Changing a nanobody against a bacterial glutamine amidotransferase domain

The starting design is a nanobody (VHH) modelled against a bacterial glutamine amidotransferase type-2 domain-containing protein. Every structure and binding effect described here is predicted by computer, and none is measured in a laboratory.

Target sequence: MSDWIGHECGIAAVRLLKPLGYYVEKYGTPMYAVNKLSLLMEKQHNRGQDGAGAAAIKLDMPPGEPYIFRTRSADKNPIMQVRNRMVKSFSDARGKHPEKYQDAEWVKHNVLFAGELLLGHLRY

Starting nanobody: DVQLQASGGGSVQAGGSLRLSCVASQNLNIFYLMGWYRQVPGSQRERVALISNGAYGLAGSVEGRFTISRDNAKNSIYLQMNNLKPEDSAVYYCRATSSGDYWGQGTQVTVSS

In silico complex, binder last:
């Protein structure tokens, strides 16, 4: 991911060691990994950032199903934009399907950033 | 009352390209998820590509060859399909989800060797 103008990158990763349902039970939210990734990316936040990206990888998906979901931003406040897109994927699903949102398997298959391996990328 | 119109299918030789279009009858901001699915007769419909507000995911078999995009001004999503293979032959359907779940009519893609 090097860019010849900016050779510096920040990387963050969160790997959940349990299924999403474990985190729903223990912490009351399917967003544990997204919240942790957001904190890690914000810890690397400095002046001069010109890009950010995130990816969620969903483990144990049926063969053929999309399992890598991504976003990136080079706009103003790119870390905030990436975080807001990840959070919005959960809040939209919760708002439209509140009863189904209680089922961690449904969330995993219907919320883009509901995965077990989350990666963040910061470009300075 | 949402309607989706899919178009852009056709016949092409392996290695060729096609661009599918899906036009919604309403502004795309009412949908939290849109995408493309495909189906071969006798098989279940499979997810090819999903898109939402600035985020997307693709099936592994089309990574590097297909691109999904969204144009809010035209109420449309697109699937650009490059380096097509015979295995990509299917009816392609667009889908959009809000509180309801809406499907287009489908457009046939046929890739010959």
């Amino acid at each position: 991911m090097s860019d010849w103008i900016g050779h510096e990158c920040g990387i963050a990763a969160v790997r959940l060691l349990k299924p999403l349902g474990y985190y729903v039970e223990k912490y009351g939210t399917p967003m544990y990994a997204v919240n942790k990734l957001s904190l890690l990316m914000e810890k690397q936040h400095n002046r001069g950032q010109d890009g950010a990206g995130a990816a969620a990888i969903k483990l144990d998906m049926p063969p053929g199903e999309p399992y890598i979901f991504r976003t990136r931003s080079a706009d103003k406040n790119p870390i905030m934009q990436v975080r807001n897109r990840m959070v919005k994927s959960f809040s939209d699903a919760r708002g439209k399907h509140p009863e189904k949102y209680q089922d961690a398997e449904w969330v995993k298959h219907n919320v883009l950033f509901a995965g077990e391996l989350l990666l963040g990328h910061l470009r300075y | 009352d949402v309607q989706l119109q899919a178009s852009g299918g056709g016949s092409v030789q392996a290695g060729g390209s096609l661009r599918l279009s899906c036009v919604a009858s309403q502004n795309l901001n009412i949908f939290y998820l849109m995408g493309w699915y495909r189906q071969v007769p006798g098989s279940q419909r499979e997810r090819v590509a999903l898109i939402s507000n600035g985020a997307y995911g693709l099936a592994g078999s089309v990574e590097g060859r297909f691109t999904i995009s969204r144009d809010n001004a035209k109420n449309s999503i697109y699937l650009q399909m490059n380096n097509l293979k015979p295995e990509d032959s299917a009816v392609y359907y667009c889908r959009a989800t809000s509180s309801g779940d809406y499907w287009g009519q489908g457009t046939q893609v046929t890739v010959s060797s």

Residues are numbered sequentially along each chain, not by an antibody numbering scheme.

The nanobody meets the target with all three CDR loops and part of its framework. In CDR1, Y32 lies against the target's D92, K96 and H97 and hydrogen bonds to H97, while L33 rests on the target's L112. In CDR2, L50 touches the target's F69 and L112, and A55 touches its F113. The same loop reaches a target strand, where the backbone of G54 hydrogen bonds to T71 and Y56 lies along R70, bonding to it backbone to backbone.

In CDR3, the backbone of S98 hydrogen bonds to the target's H97. From the framework, E63 forms a salt bridge with the target's R70. Framework residue R47 forms another with the target's E65, leans on its P66 and hydrogen bonds to the backbone of its H109.

Mutant 1. What does G54R do in CDR2? Result: It scores far below the starting design. The backbone of G54 hydrogen bonds to the target's T71, but with arginine here the nanobody cannot be placed reliably on the target. Glycine takes little room and can adopt backbone angles that other residues resist, and either property may be needed this close to the target strand.

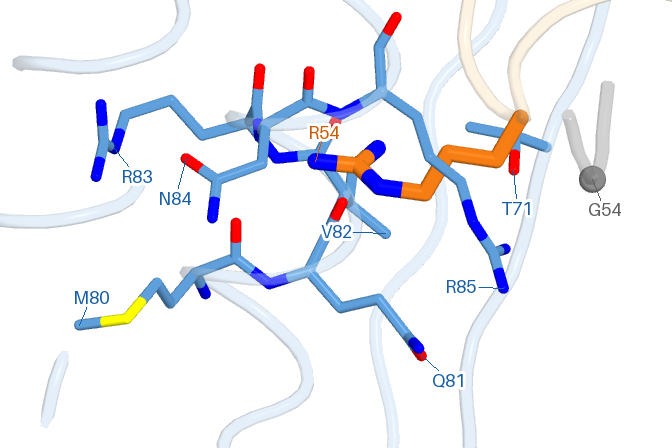
G54R laid onto the earlier design's pose near the target's T71 and M80 to R85, with the old side chain gray, the new one orange and target residues blue. In every panel, a dashed line is a polar contact in that particular model; the discussion ignores those that don't recur across predictions.

Mutant 2. How does the starting design fare with L58R, further along CDR2? Result: The change is expected to hurt badly. L58 only grazes the target's P66, Y67 and I68, so there is little contact to lose. The arginine, however, brings a positive charge close to the target's R70, and repulsion between the two is a likely cause.

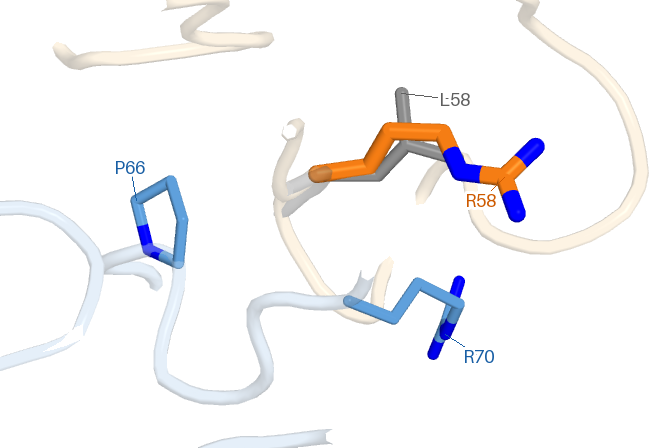
L58R with the target's P66 and R70.

Mutant 3. What about Y56K, also in CDR2? Result: This is predicted to be very harmful. Y56 rests against the target's R70 and shares a backbone hydrogen bond with it, whereas the lysine mutant has no dependable binding position. An aromatic ring gives arginine a flat, electron-rich surface to lie on. Lysine removes that surface and adds a like charge, either of which could matter.

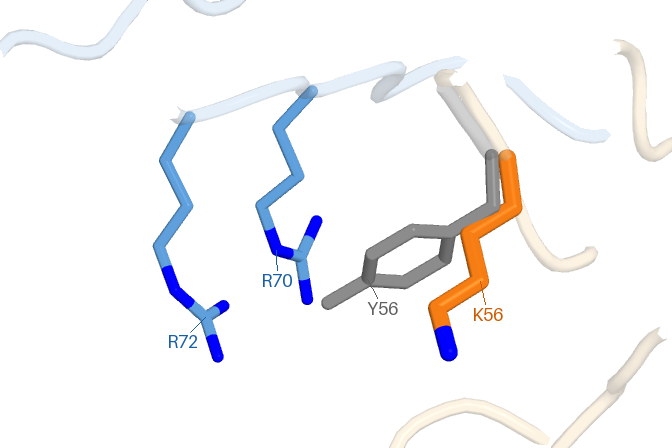
Y56K with the target's R70 and R72.

Mutant 4. Does S52F, which puts a large ring into CDR2, help or hurt? Result: It scores below the starting design. S52 just brushes the target's L112, while phenylalanine presses against K88, S89, D92 and L112. Meanwhile the nanobody's G54 loses its backbone hydrogen bond to the target's T71. The ring may push the loop out of place, so added contact at one position can come at a cost to another.

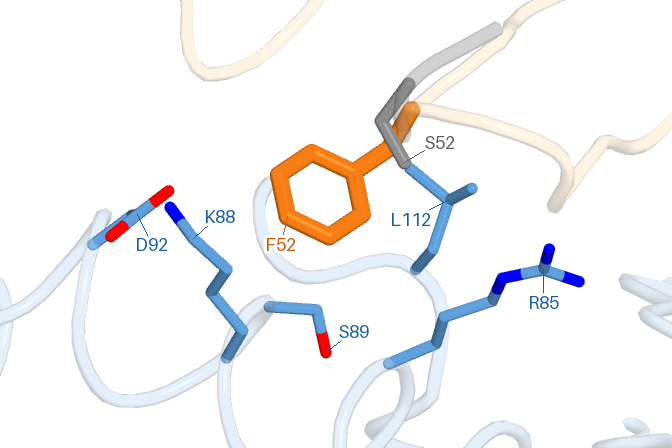
S52F with the target's R85, K88, S89, D92 and L112.

Mutant 5. What follows from L50I/Y56Q, a pair of CDR2 changes? Result: Together they are expected to reduce affinity sharply. L50 ordinarily touches the target's F69 and L112, and Y56 its R70, but the model cannot settle on a placement for this mutant. Isoleucine branches nearer the backbone than leucine does, and glutamine lacks the ring. Either could be responsible, and the pair does not tell them apart.

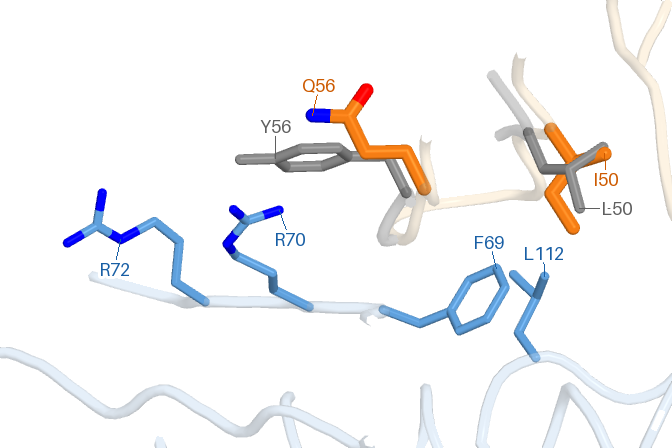
L50I/Y56Q with the target's F69, R70, R72 and L112.

Mutant 6. How does N53T/A59G, another CDR2 pair, compare? Result: It scores far below the starting design. N53 makes only glancing contact with the target's R85 and K88, as does A59 with its G64 and P66, yet the mutant's position on the target becomes uncertain. Such light contacts do not explain the result. A branched threonine or a flexible glycine might alter the loop's shape.

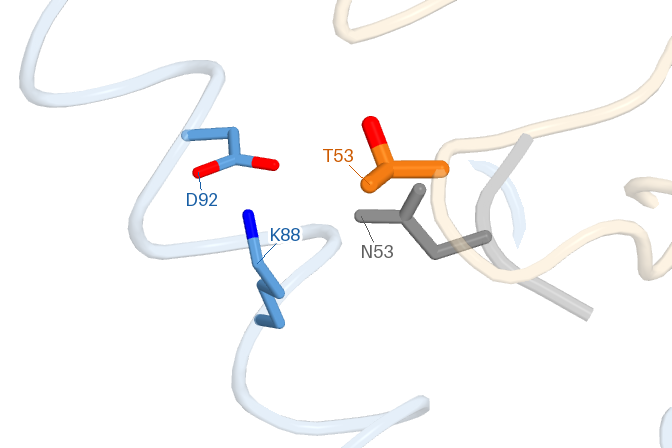
N53T, from N53T/A59G, laid onto the earlier design's pose with the target's K88 and D92.

Mutant 7. What happens when CDR2 takes L50F alone? Result: The prediction is that it does serious harm. Leucine fits against the target's hydrophobic F69 and L112, and with phenylalanine no trustworthy complex emerges. Both side chains are hydrophobic, so the difficulty is probably size or shape: a wide, rigid ring need not fit where leucine does.

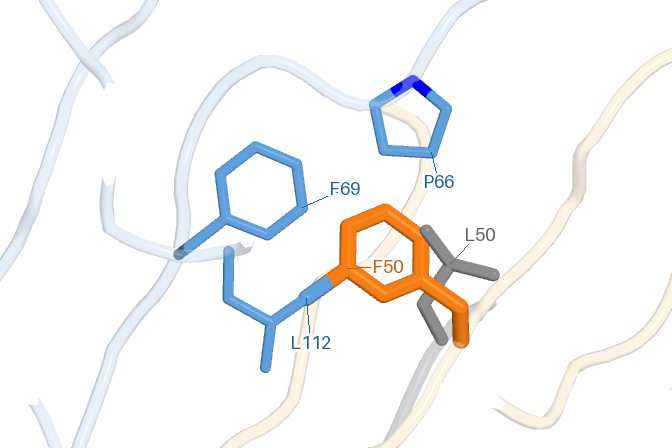
L50F with the target's P66, F69 and L112.

Mutant 8. Over in CDR3, what is the effect of S98I? Result: It is expected to hurt. The backbone hydrogen bond from S98 to the target's H97 disappears, and isoleucine only skims the target's K96 and H97. A bulky, branched side chain may shift the backbone while offering little in return.

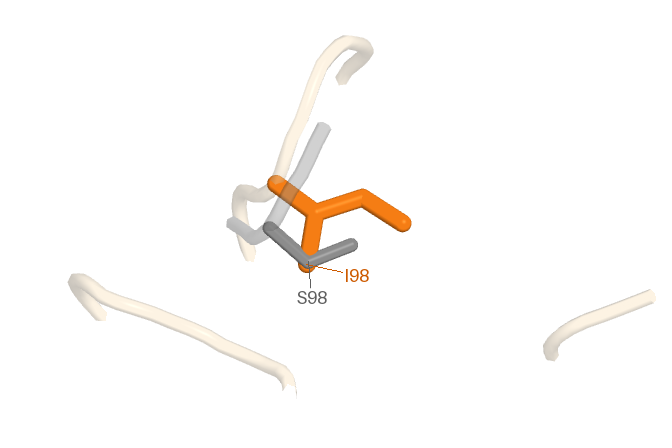
S98I, with no target residue close enough to be drawn.

Mutant 9. And S99P, at the next CDR3 position? Result: A large drop in affinity is predicted. S99 sits lightly against the target's K96 and H97, and the proline mutant cannot be positioned with any assurance. Proline restricts the backbone and has no amide hydrogen to donate, so it may distort the loop beside the hydrogen bond made by the nanobody's S98.

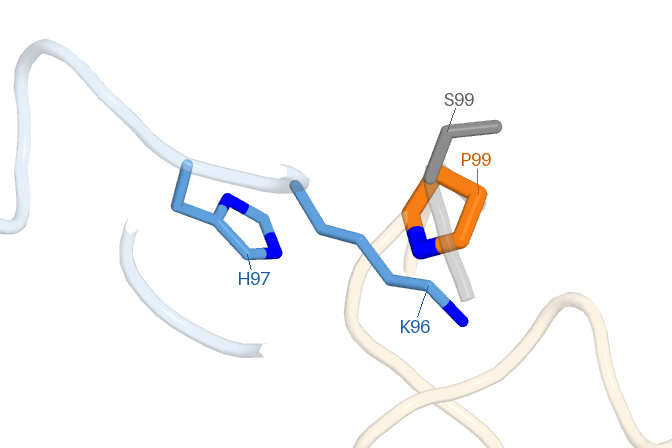
S99P with the target's K96 and H97.

Mutant 10. How does S98R perform in CDR3? Result: It scores below the starting design. Arginine keeps the backbone hydrogen bond to the target's H97, so the contacts do not account for the decline. Since isoleucine also scores lower here, this position may simply disfavor large side chains.

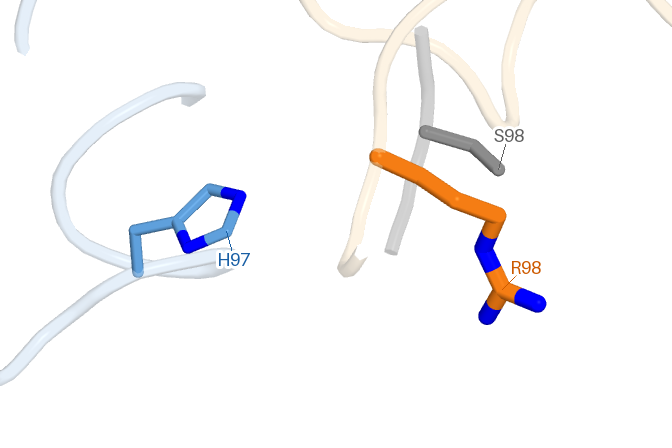
S98R with the target's H97.

Mutant 11. What comes of L33T/Y56E, with one change in CDR1 and one in CDR2? Result: The pair is predicted to be highly harmful. The original residues rest on the target's L112 and R70 respectively, and the mutant yields no reliable arrangement. Glutamate might seem a natural partner for R70, but threonine also shrinks a hydrophobic contact, so neither change can be judged alone. The three mutants that remove Y56 do share this outcome, which suggests that its ring matters.

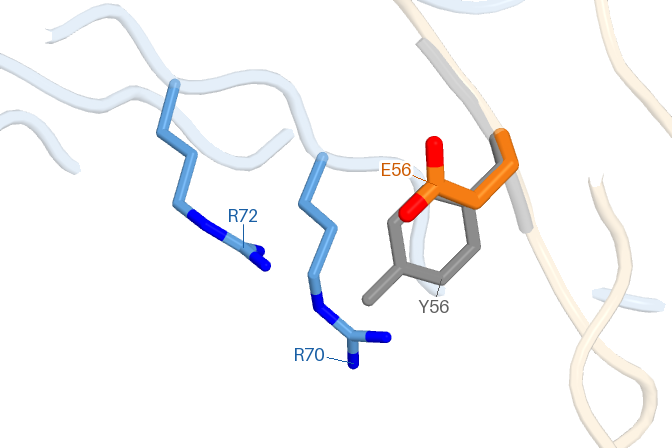
Y56E, from L33T/Y56E, with the target's R70 and R72.

Mutant 12. Does S52A in CDR2 make a difference? Result: It is predicted to be harmless, scoring about level with the starting design, and is not kept. Alanine brushes the target's L112 just as serine does. The hydroxyl seems dispensable, and staying small may be what separates this change from S52F.

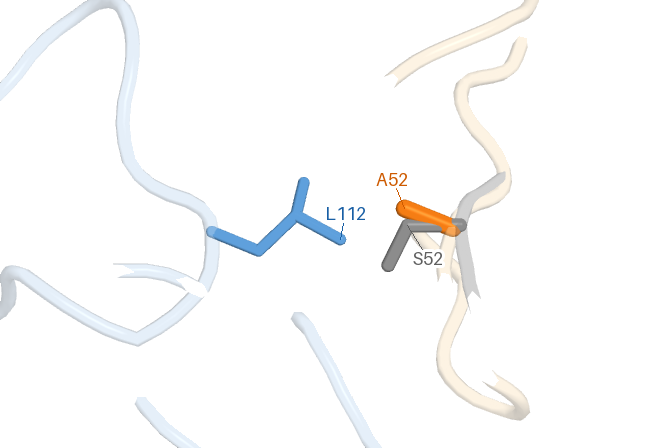
S52A with the target's L112.

Mutant 13. What does S98G do in CDR3? Result: It scores above the starting design and becomes the best design so far. Glycine keeps the backbone hydrogen bond to the target's H97, a bond that needs no side chain. With isoleucine and arginine both scoring lower than serine, the likely lesson is that less bulk, or more backbone freedom, lets this loop settle against the target.

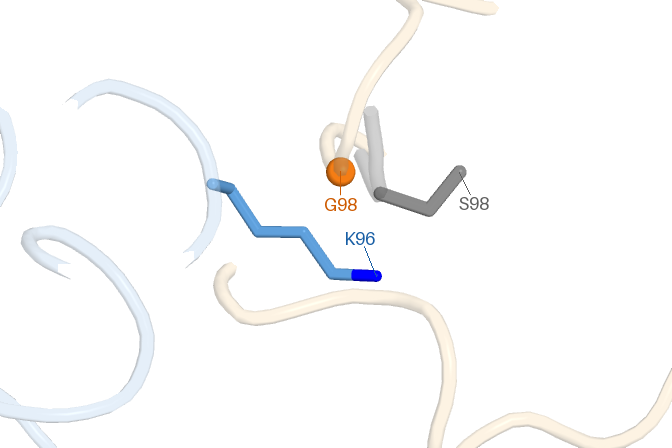
S98G with the target's K96.

Mutant 14. With G98 in place, what does N53S/S99K do across CDR2 and CDR3? Result: The pair is expected to enhance affinity, and both changes join the best design so far. In the design carrying S98G alone, N53 leans on the target's K88 and hydrogen bonds to its D92, and serine keeps only the K88 contact. At position 99, a faint touch on the target's K96 and H97 gives way to a lysine that lies along K96 and hydrogen bonds to its backbone. That bond may outweigh the one lost, though neither change is tested separately.

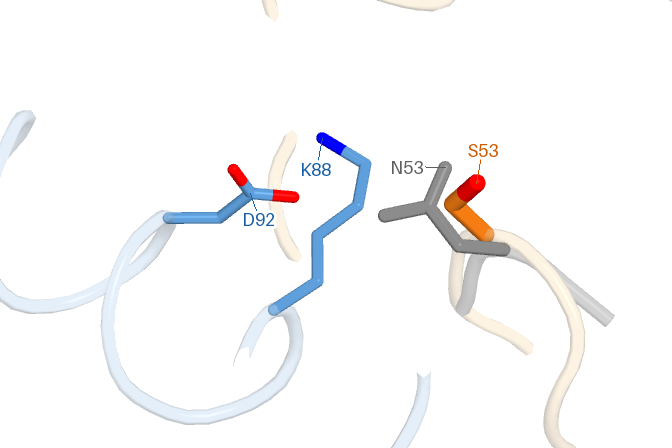
N53S, from N53S/S99K, with the target's K88 and D92.

Mutant 15. How does Y32V in CDR1 compare with the best design so far? Result: It scores far below it. Y32 by now spans the target's D92, A93, K96, H97 and W106, whereas valine reaches only A93 and K96. The nanobody's N29 and F31 gain backbone hydrogen bonds to the target's K96, and its R47 settles against the target's E65, but its L50 slips off the target's L112. The gains apparently cannot replace the broad ring lying against the target's helical surface.

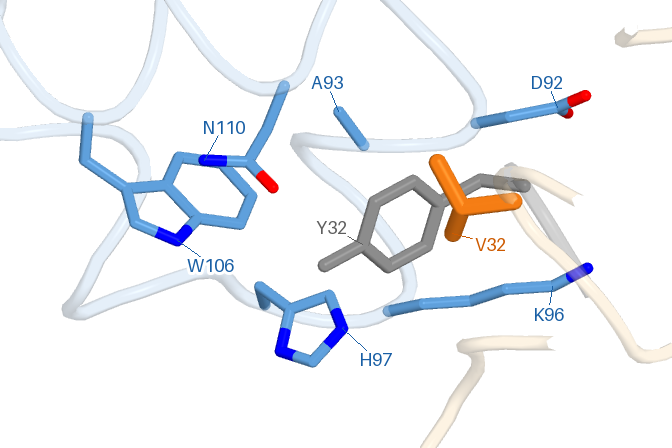
Y32V with the target's D92, A93, K96, H97, W106 and N110.

Mutant 16. What is the effect of A55G in CDR2? Result: It is predicted to be helpful and is carried into the best design so far. Alanine rests on the target's F113, while glycine only skirts R70, T71, L112 and F113. Elsewhere, the nanobody's R47 gains contact with the target's E65 and its L50 loses contact with the target's L112. Both shifts also occur with Y32V, so they do not explain the gain. A second glycine beside G54 may let the loop turn more easily.

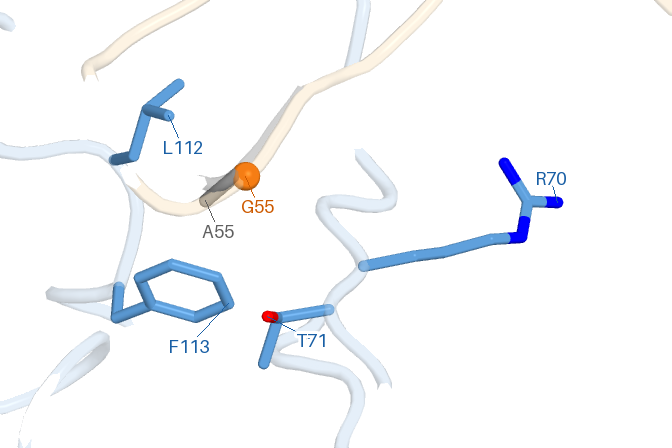
A55G with the target's R70, T71, L112 and F113.

Mutant 17. What if CDR2 now takes S52D? Result: It is expected to hurt severely relative to the best design so far. S52 now sits firmly against the target's L112, and aspartate leaves the binding position unresolved. A charge is costly to bury beside a leucine, and the target's acidic D92 lies within reach of this position, as S52F shows. The three changes tried here together suggest a preference for a small, uncharged residue.

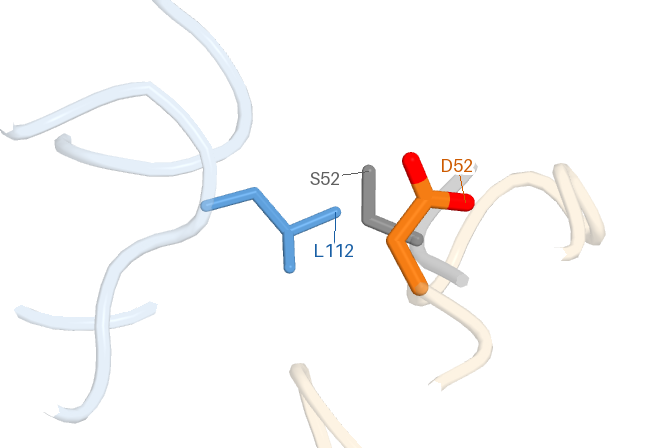
S52D with the target's L112.

Mutant 18. How does I30D fare in CDR1? Result: It scores about the same as the best design so far and is not adopted. Isoleucine and aspartate both make only marginal contact with the target's K96. The position probably lies at the edge of the interface, where a nearby opposite charge does not guarantee a useful salt bridge.

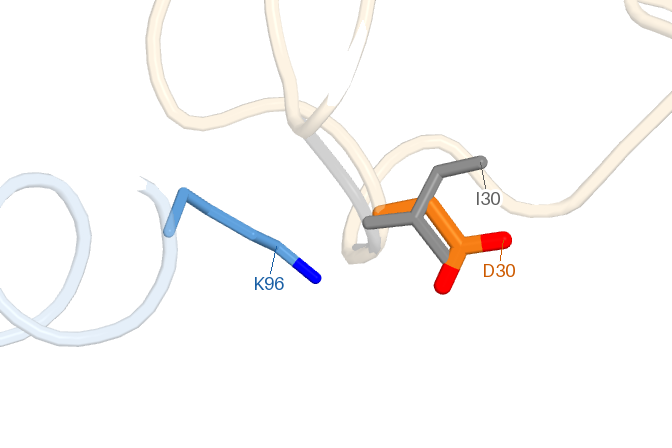
I30D with the target's K96.

Mutant 19. What does Y32A/L58F do across CDR1 and CDR2? Result: Affinity is expected to fall steeply from that of the best design so far. Alanine retains the target's D92 but gives up A93, K96, H97 and W106. Phenylalanine at 58, much like leucine, only grazes the target around P66 to I68. New hydrogen bonds, from the backbone of the nanobody's N29 to the target's K96 and from its R47 to the backbone of the target's H109, do not compensate. Given Y32V, losing the tyrosine is the likelier cause, though L58F may contribute.

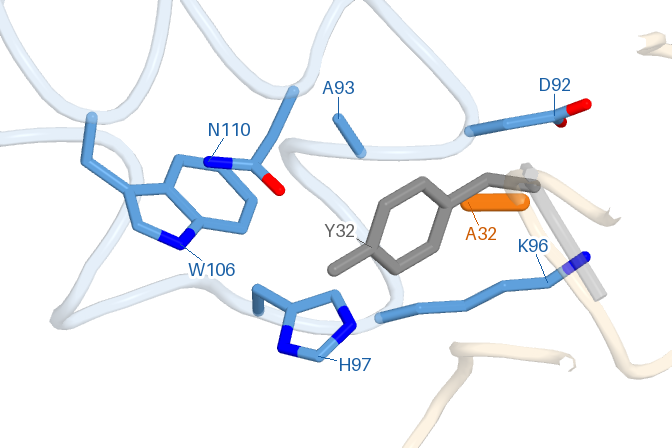
Y32A, from Y32A/L58F, with the target's D92, A93, K96, H97, W106 and N110.

The best design overall is mutant 16, which carries N53S/A55G/S98G/S99K. It scores far above the starting design, and its interface is predicted with confidence.

Final nanobody: DVQLQASGGGSVQAGGSLRLSCVASQNLNIFYLMGWYRQVPGSQRERVALISSGGYGLAGSVEGRFTISRDNAKNSIYLQMNNLKPEDSAVYYCRATGKGDYWGQGTQVTVSS

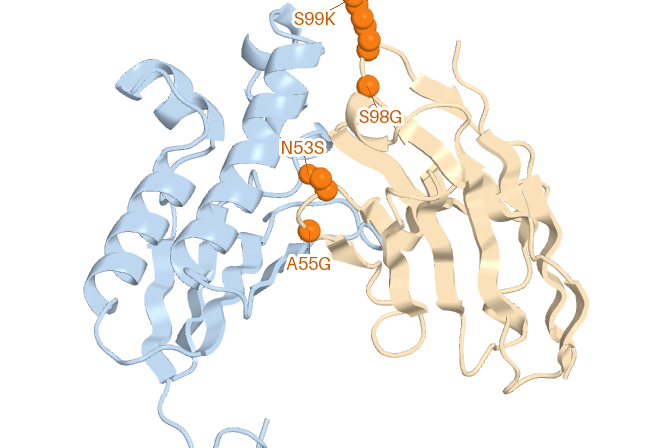
The whole final complex, with the target pale blue, the nanobody pale orange and the side chains that differ from the start shown as orange spheres.

What does this target want from a binder? The predictions favor aromatic side chains at two nanobody positions: Y32, spread over the target's D92, A93, K96, H97 and W106, and Y56, lying along its R70. They also favor leucine over phenylalanine at 50, against the target's F69. In the final model, L33 touches the target's N110 and A59 its P66, though neither position is tested alone. The framework salt bridges from R47 to the target's E65 and from E63 to its R70 are present in both the starting and final models, but are never tested.

Around these contacts, the predictions favor small residues that let the backbone reach the target. That means glycine at 54 and 98, bonding to the target's T71 and H97, glycine at 55, and serine or alanine at 52 beside the target's L112. S53 and K99 are favored as a pair, although neither is among the main contacts of the final model.

The predictions argue against removing either tyrosine, adding bulk at 50, 52, 54 or 98, and placing an acidic residue at 52 or proline at 99. They also disfavor a positive charge at 56 or 58, near the target's R70.